# Substitutions in a minibinder against an HTH marR-type domain-containing protein

The target is a bacterial HTH marR-type domain-containing protein.

Target sequence: MLNDIYKNEIINAWVEDNEPVDLIEKRYKNISNIVDGMYDFVLSFSYYYTVRRDYGTGKKYTMIEMHILTDIYDNENITVSALAKKWNRTSSAISQIVHRLIKWGLVYKEVNEADGKVFFLHTTEKAKKTVLSHKAYDNRDNVKTRKKLLETFTVDEMVAFDKILKAYTDILEKNNSKNKPL

Starting binder sequence: GPLTEDEQKEKARLYAVDFLENPTDEELAALDKALANAKIDGDTVIVAAEIKDDDTGKLVVLYVLQTTDGRVYMTAADKDDDVDPLDLVPLNN

Predicted complex (target, then binder):
């Protein structure tokens, strides 16, 4: 069934401007059988990404908060600007996360005006336990999820999936650069 | 040259206001009180301002540590945790 959709709706298809309504509806329905899985994954991951969880510390954090904290821990003297570039977020969005990490006693800012007024981010000693707990949590979760997928798929298929994700991400990033979001 | 105590307090105030962004009158009053009660530990002025966290309704202590040689460190903790800010910021490391 999916092989036929690829053959008929992707490989052999010529999508023209001003197609009739019946053809538009048919293509949409058939192609949705391929692409809906990706939409479902993105929606599920976006929810998973934003939910506050206990990463073994007794306090709850989001995945992005812990990943930013971990980046600060692993990258001495990192700045908001560098984090914003890495996470494809505005400096304002990253600053809001860093602001919460500071309020929680996990991050401190350092500036020396002799160094040109750059704000360097550092983890506090309190944060070390939180970062290590998050790394351990992520290790268990990622290994568990990958092992579950390997009950159905081969290693070669999993490697192909990882490559396709990279390639798809590159396509989306080129399109986003061409058509800037609101 | 090394900063005077008054200069250290002035810089600490500016960095605290920047952290708070658009501070309310209540937050400015808390900062003014914290500056008046600032502690001196060696070459460092320590400002501890009690700020209400709008998300939780709990008090958070904002710490600004300003050394005489121009280093500034900013961190915070829940008031209920009763932490020593010098345990959070490694001034001598």
């Amino acid at each position: 069934m999916l092989n036929d959709i690829y053959k008929n709706e992707i490989i052999n298809a010529w999508v023209e401007d001003n197609e009739p309504v019946d053809l538009i509806e048919k293509r949409y329905k058939n192609i949705s059988n391929i692409v809906d899985g990706m939409y479902d994954f993105v929606l599920s991951f976006s929810y998973y990404y934003t939910v506050r969880r206990d990463y073994g510390t007794g306090k709850k954090y989001t995945m992005i908060e812990m990943h930013i904290l971990t980046d600060i821990y692993d990258n001495e003297n990192i700045t908001v600007s560098a984090l914003a570039k890495k996470w494809n977020r505005t400096s304002s969005a990253i600053s809001q996360i860093v602001h919460r990490l500071i309020k929680w006693g996990l991050v401190y800012k350092e500036v020396n005006e002799a160094d040109g007024k750059v704000f360097f981010l550092h983890t506090t000693e309190k944060a070390k336990k939180t970062v290590l707990s998050h790394k351990a949590y992520d290790n268990r979760d990622n290994v568990k999820t990958r092992k579950k997928l390997l009950e159905t798929f081969t290693v070669d298929e999993m490697v192909a999936f990882d490559k396709i994700l990279k390639a798809y991400t590159d396509i989306l990033e080129k399109n986003n650069s061409k058509n800037k979001p609101l | 040259g090394p900063l005077t105590e008054d200069e250290q307090k002035e810089k600490a105030r500016l960095y605290a206001v920047d952290f708070l962004e658009n501070p309310t009158d209540e937050e400015l009053a808390a900062l003014d009180k914290a500056l008046a009660n600032a502690k001196i530990d060696g070459d460092t002025v320590i400002v501890a301002a009690e700020i209400k966290d709008d998300d939780t309704g709990k008090l958070v202590v904002l710490y600004v540590l300003q050394t005489t040689d121009g280093r500034v460190y900013m961190t915070a903790a829940d008031k209920d945790d009763d932490v020593d800010p010098l345990d959070l910021v490694p001034l001598n490391n």

All structures and binding effects described here are computed predictions, not experimental measurements.

## M to I at position 74

The first design changes M to I at position 74, in binder strand 4, and predicted affinity is higher. Both residues form a backbone hydrogen bond with target K109, but isoleucine also packs against it. This packing and the strand preference of a β-branched residue may outweigh the loss of hydrogen bonds from binder T75 and A76 to target V107 and I102, respectively. I74 enters the baseline.

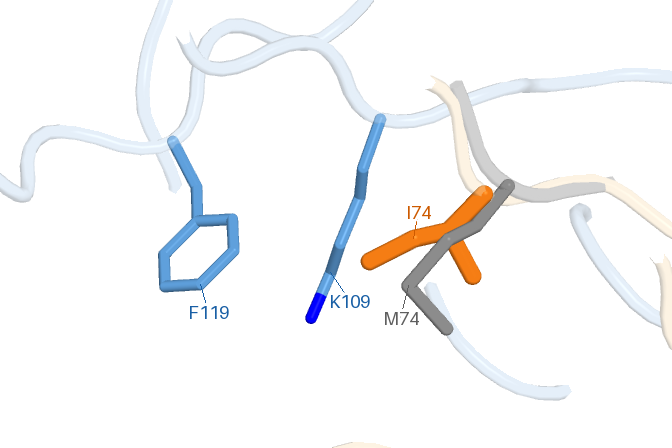
M to I at position 74, with the old side chain gray, the new one orange, and target K109 and F119 blue. Dashes in these pictures mark polar contacts in a single prediction; the description keeps to bonds found in a majority of the models.

## Y to L at position 15

Changing Y to L at position 15, in helix 1, weakens the modelled interaction. Leucine still lies against target V111 and F119 but loses tyrosine's packing and hydrogen bond with target E113, probably because it is shorter and has no hydroxyl. A new hydrogen bond between binder D53 and target W104 apparently cannot compensate, and Y15 stays.

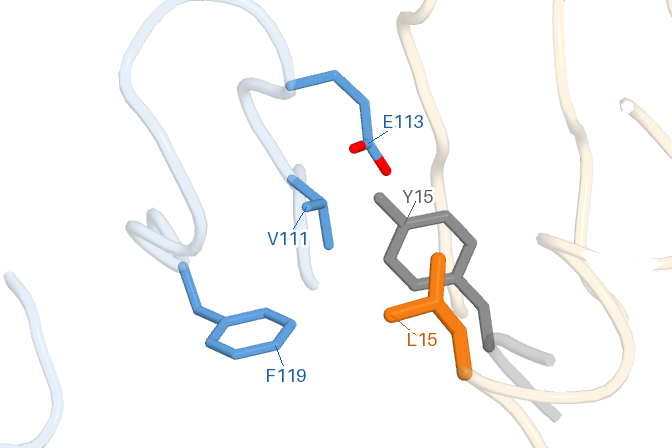
Y to L at position 15, beside target V111, E113 and F119.

## D to H at position 78

With D to H at position 78, in strand 4, predicted binding is essentially unchanged. Aspartate grazes target K103, and histidine only brushes target K103 and W104. Binder L88 gains packing with target T124 while binder F19 and A76 lose theirs with target K103, shifts that may cancel. The baseline keeps D78.

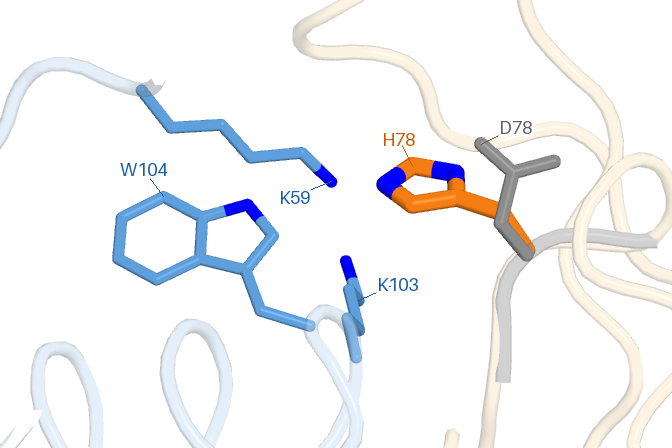
D to H at position 78, with target K59, K103 and W104.

## L to F at position 88

Predicted affinity is much lower after substituting L to F at position 88, in helix 3. Leucine makes marginal contact with target Y108 and T124, whereas the phenylalanine design cannot be placed reliably on the target. The ring may be too bulky here, although no contacts are available to confirm this. L88 is retained.

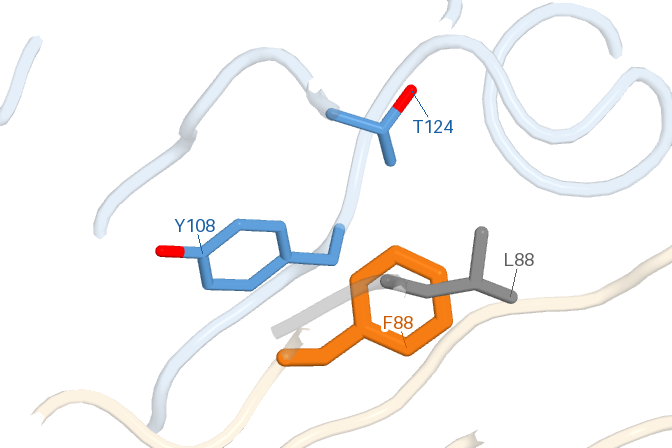
L to F at position 88, with target Y108 and T124.

## V to A at position 72

The modelled interaction gets stronger with V to A at position 72, in strand 4. Alanine keeps the backbone hydrogen bond with target V111 but gives up valine's packing there, and binder Y15 stops packing against target E113. These losses do not explain the gain; perhaps a smaller side chain lets the strands pair more comfortably. A72 joins I74 in the baseline.

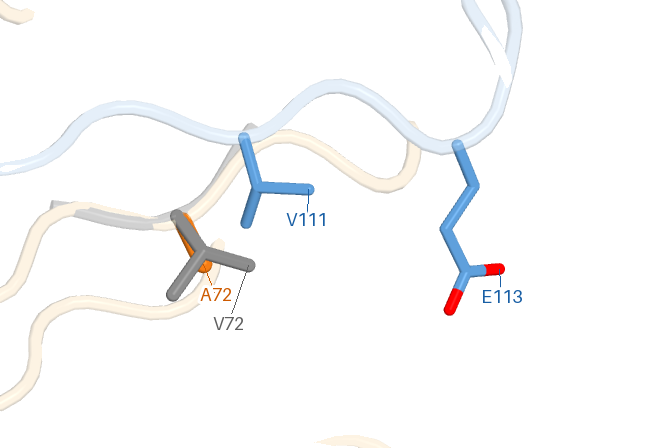
V to A at position 72, near target V111 and E113.

## A to I at position 72

Substituting A to I at position 72 reduces predicted binding. Isoleucine preserves the backbone hydrogen bond and adds packing against target V111 and E113. Alanine thus outperforms both larger, branched residues, suggesting that a compact fit matters more here than added contact. A72 remains.

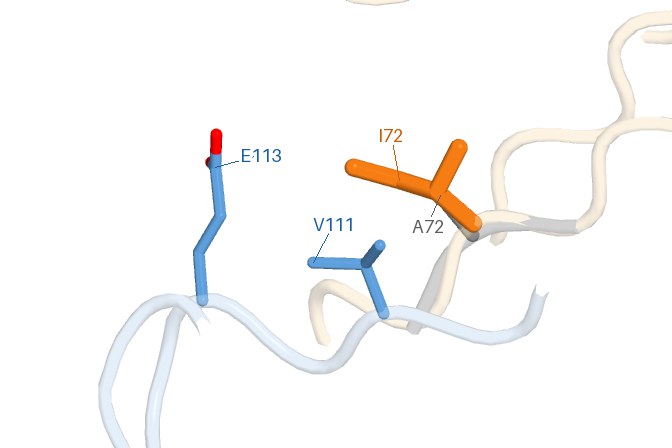
A to I at position 72, near target V111 and E113.

## A to I at position 76 and N to M at position 93

This design combines A to I at position 76, in strand 4, with N to M at position 93, at the C-terminus, and predicted affinity is far lower. Alanine nestles against target I102 and K103, while isoleucine keeps only K103. Neither residue at position 93 holds a lasting contact.

Binder Y15 and R71 also lose packing with target F119 and N112, respectively, and binder G70 loses a backbone hydrogen bond with target E113. Bulk at position 76 may displace the strand, but the substitutions are not separated here. Neither is kept.

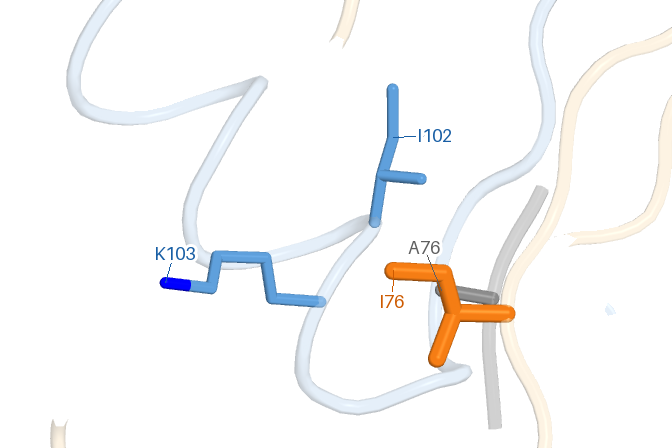
A to I at position 76, beside target I102 and K103.

## D to W at position 53

Changing D to W at position 53, in strand 2, greatly reduces predicted binding. Aspartate forms a salt bridge with target K103; with tryptophan, no dependable bound arrangement emerges. Both the lost charge and the large ring could contribute. The baseline keeps D53.

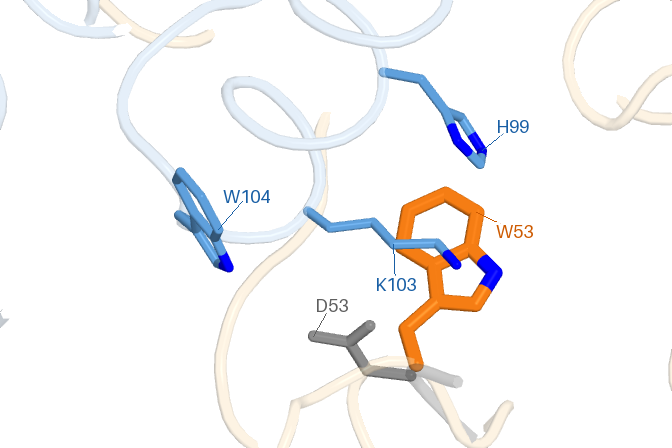
D to W at position 53, laid onto the earlier design's pose, with target H99, K103 and W104.

## V to K at position 60 and P to W at position 90

Together, V to K at position 60, in strand 3, and P to W at position 90, in a loop, weaken the modelled interaction. Where valine skims target K103, lysine hydrogen-bonds to its backbone. Tryptophan keeps proline's packing with target Y108, adding contact with target E125 and a hydrogen bond to the backbone of target T123.

However, binder A76 loses its packing against target I102. That loss, or a positive charge near target K103, may outweigh the additions, though neither substitution can be blamed alone. Both are dropped.

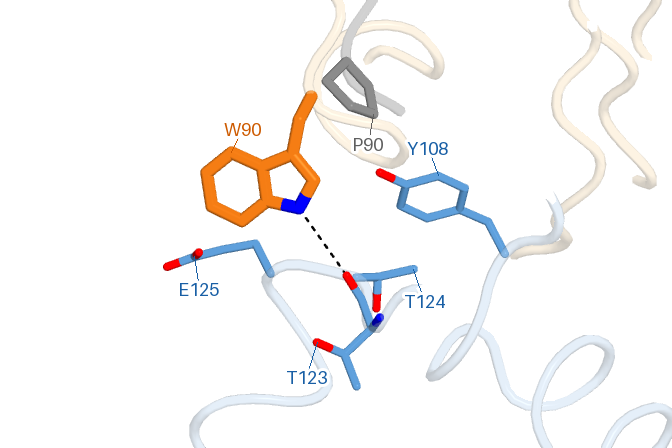
P to W at position 90, with target Y108, T123, T124 and E125.

## D to V at position 18

Predicted binding is sharply reduced by D to V at position 18, in helix 1. Aspartate has no persistent partner on the target, whereas valine packs against target F119, and binder A72 gains contact with target V111. Meanwhile, binder Y15 loses target F119, and binder K11 loses its packing and salt bridge with target E113. The new hydrophobic contact seems to come at the expense of more useful ones, so D18 stays.

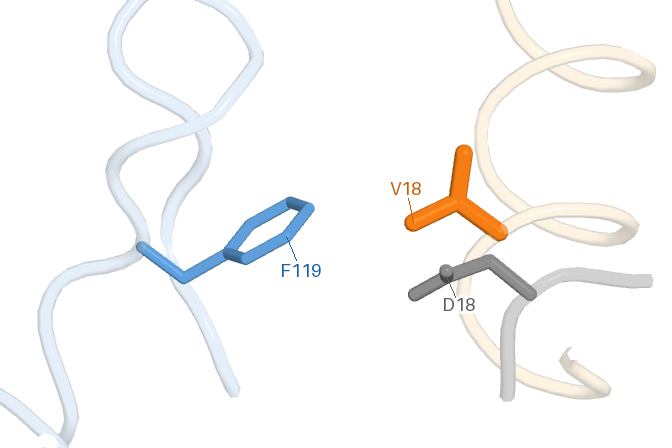
D to V at position 18, beside target F119.

## V to I at position 60 and P to G at position 90

Pairing V to I at position 60 with P to G at position 90 improves predicted binding. Isoleucine, one carbon larger, turns a glancing contact with target K103 into packing without adding charge. Glycine gives up proline's contact with target Y108, but the backbone of binder V89 gains a hydrogen bond to that residue, possibly through greater loop freedom. Either or both substitutions could be responsible, and both enter the baseline.

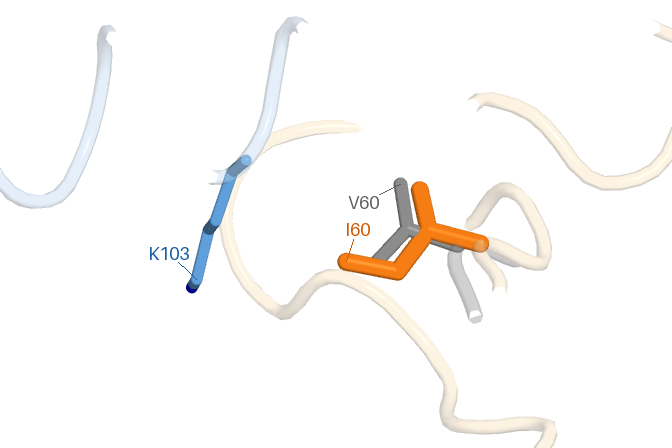
V to I at position 60, beside target K103.

## A to K at position 76

The modelled interaction gets much weaker with A to K at position 76. Alanine rests against target K103, while the lysine design yields no trustworthy complex. A long, positive side chain plausibly suits neither the space nor the neighbouring charge. A76 is retained.

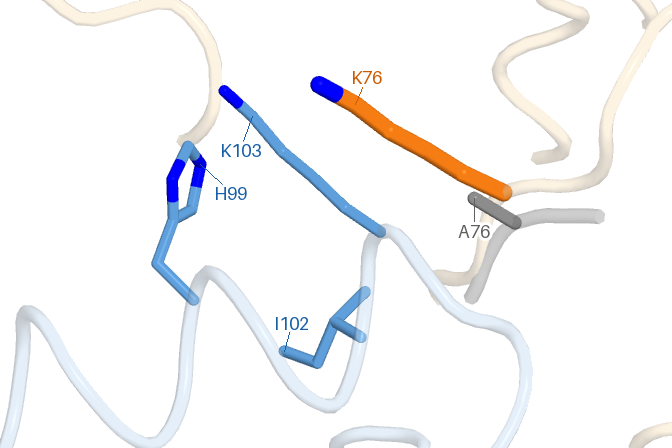
A to K at position 76, with target H99, I102 and K103.

## L to N at position 88

Substituting L to N at position 88 leaves predicted affinity about level. Asparagine packs against target T124 as leucine does, although binder T75 loses the hydrogen bond it makes to the backbone of target V107 in this baseline. The position apparently does not require a hydrophobic residue. L88 stays.

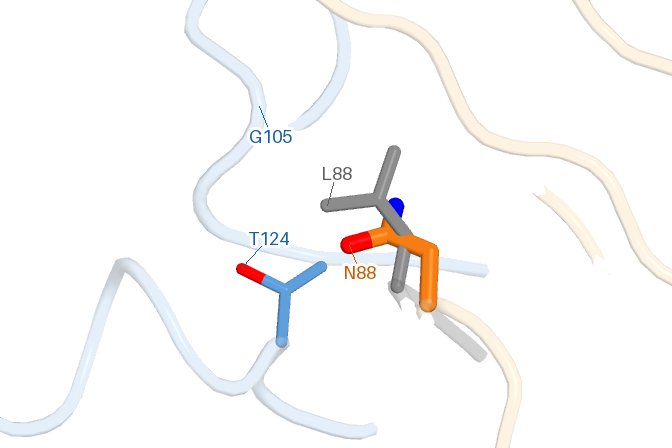
L to N at position 88, near target G105 and T124.

## L to A at position 88

Predicted binding is effectively unchanged by L to A at position 88. Leucine's packing with target T124 gives way to faint contacts with target Y108, T124 and E125, suggesting that it contributes little. Alanine is not carried forward.

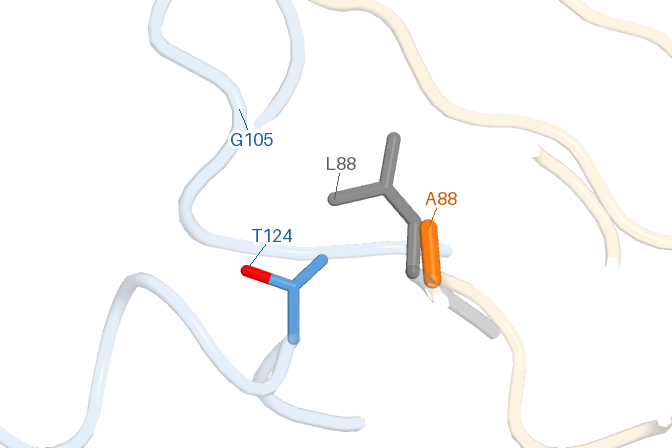
L to A at position 88, near target G105 and T124.

## A to R at position 76

The design with A to R at position 76 has far lower predicted affinity. Arginine still packs against target K103 and adds a hydrogen bond to its backbone, but brings two positive charges together. Binder I60 loses its packing with that lysine, while binder D55 gains a salt bridge to it. Every larger residue tried here appears in a much poorer design, pointing to limited space, perhaps compounded by repulsion. A76 remains.

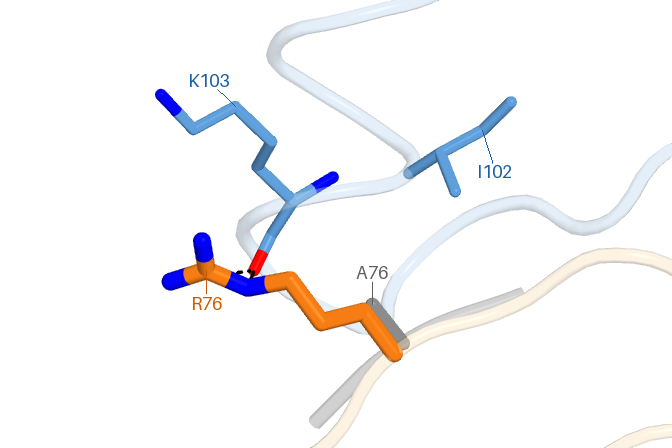
A to R at position 76, beside target I102 and K103.

## N to Q at position 93

The modelled interaction holds steady with N to Q at position 93. Neither amide engages the target consistently, so lengthening this terminal side chain probably matters little. The baseline keeps N93.

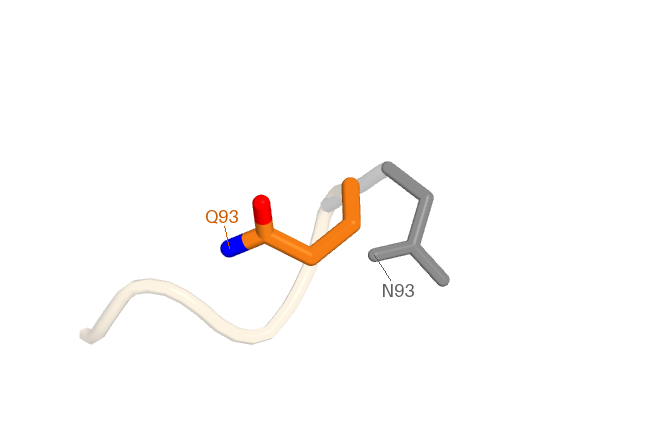
N to Q at position 93, with no target residue close enough to be drawn.

## D to N at position 55

Changing D to N at position 55, in a loop, leaves predicted binding much the same. Aspartate only brushes target R100, and asparagine has no stable contact, so this charge appears dispensable. D55 is retained.

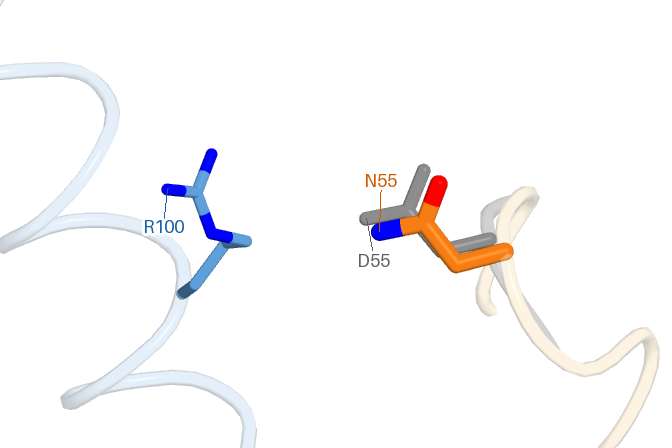
D to N at position 55, with target R100.

## The best design and what the target favors

The best design carries V to I at position 60, V to A at position 72, M to I at position 74 and P to G at position 90. Its predicted affinity is far higher than that of the starting binder, and its interface is modelled with confidence.

Final binder sequence: GPLTEDEQKEKARLYAVDFLENPTDEELAALDKALANAKIDGDTVIVAAEIKDDDTGKLIVLYVLQTTDGRAYITAADKDDDVDPLDLVGLNN

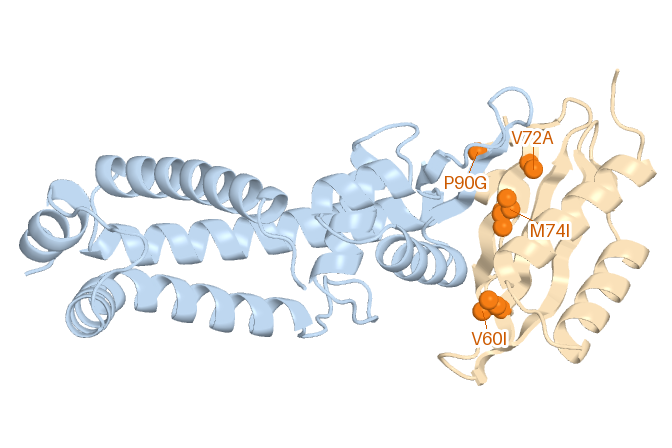
The final complex, with the target pale blue, the binder pale orange, and side chains that differ from the start as orange spheres.

The predictions favor a binder whose strand 4 pairs with the target backbone, through A72 to target V111 and I74 to target K109. They prefer a small side chain at position 72, β-branched isoleucine at 74 and alanine at 76. Along this strand, binder R71, Y73 and T75 cover target N112, E110 and Y108.

In helix 1, the favored design has a positive K11 for target E113, an aromatic Y15 against target V111 and F119, and F19 against target H99, I102 and K103. Of these three positions, only 15 is varied. Around target K103, the predictions favor acidic D53 and nonpolar I60, the latter assessed only alongside G90. Binder D81 adds a salt bridge with target K126, and binder V89 contacts target Y108.

Binder positions 55, 78 and 93 tolerate the single substitutions tried, and position 88 accepts asparagine or alanine. The predictions disfavor bulk at 72 and 76, large rings at 53 and 88, valine at 18, and probably positive charge beside target K103. Added contacts do not appear to help when they disturb those already holding the strand and helix in place.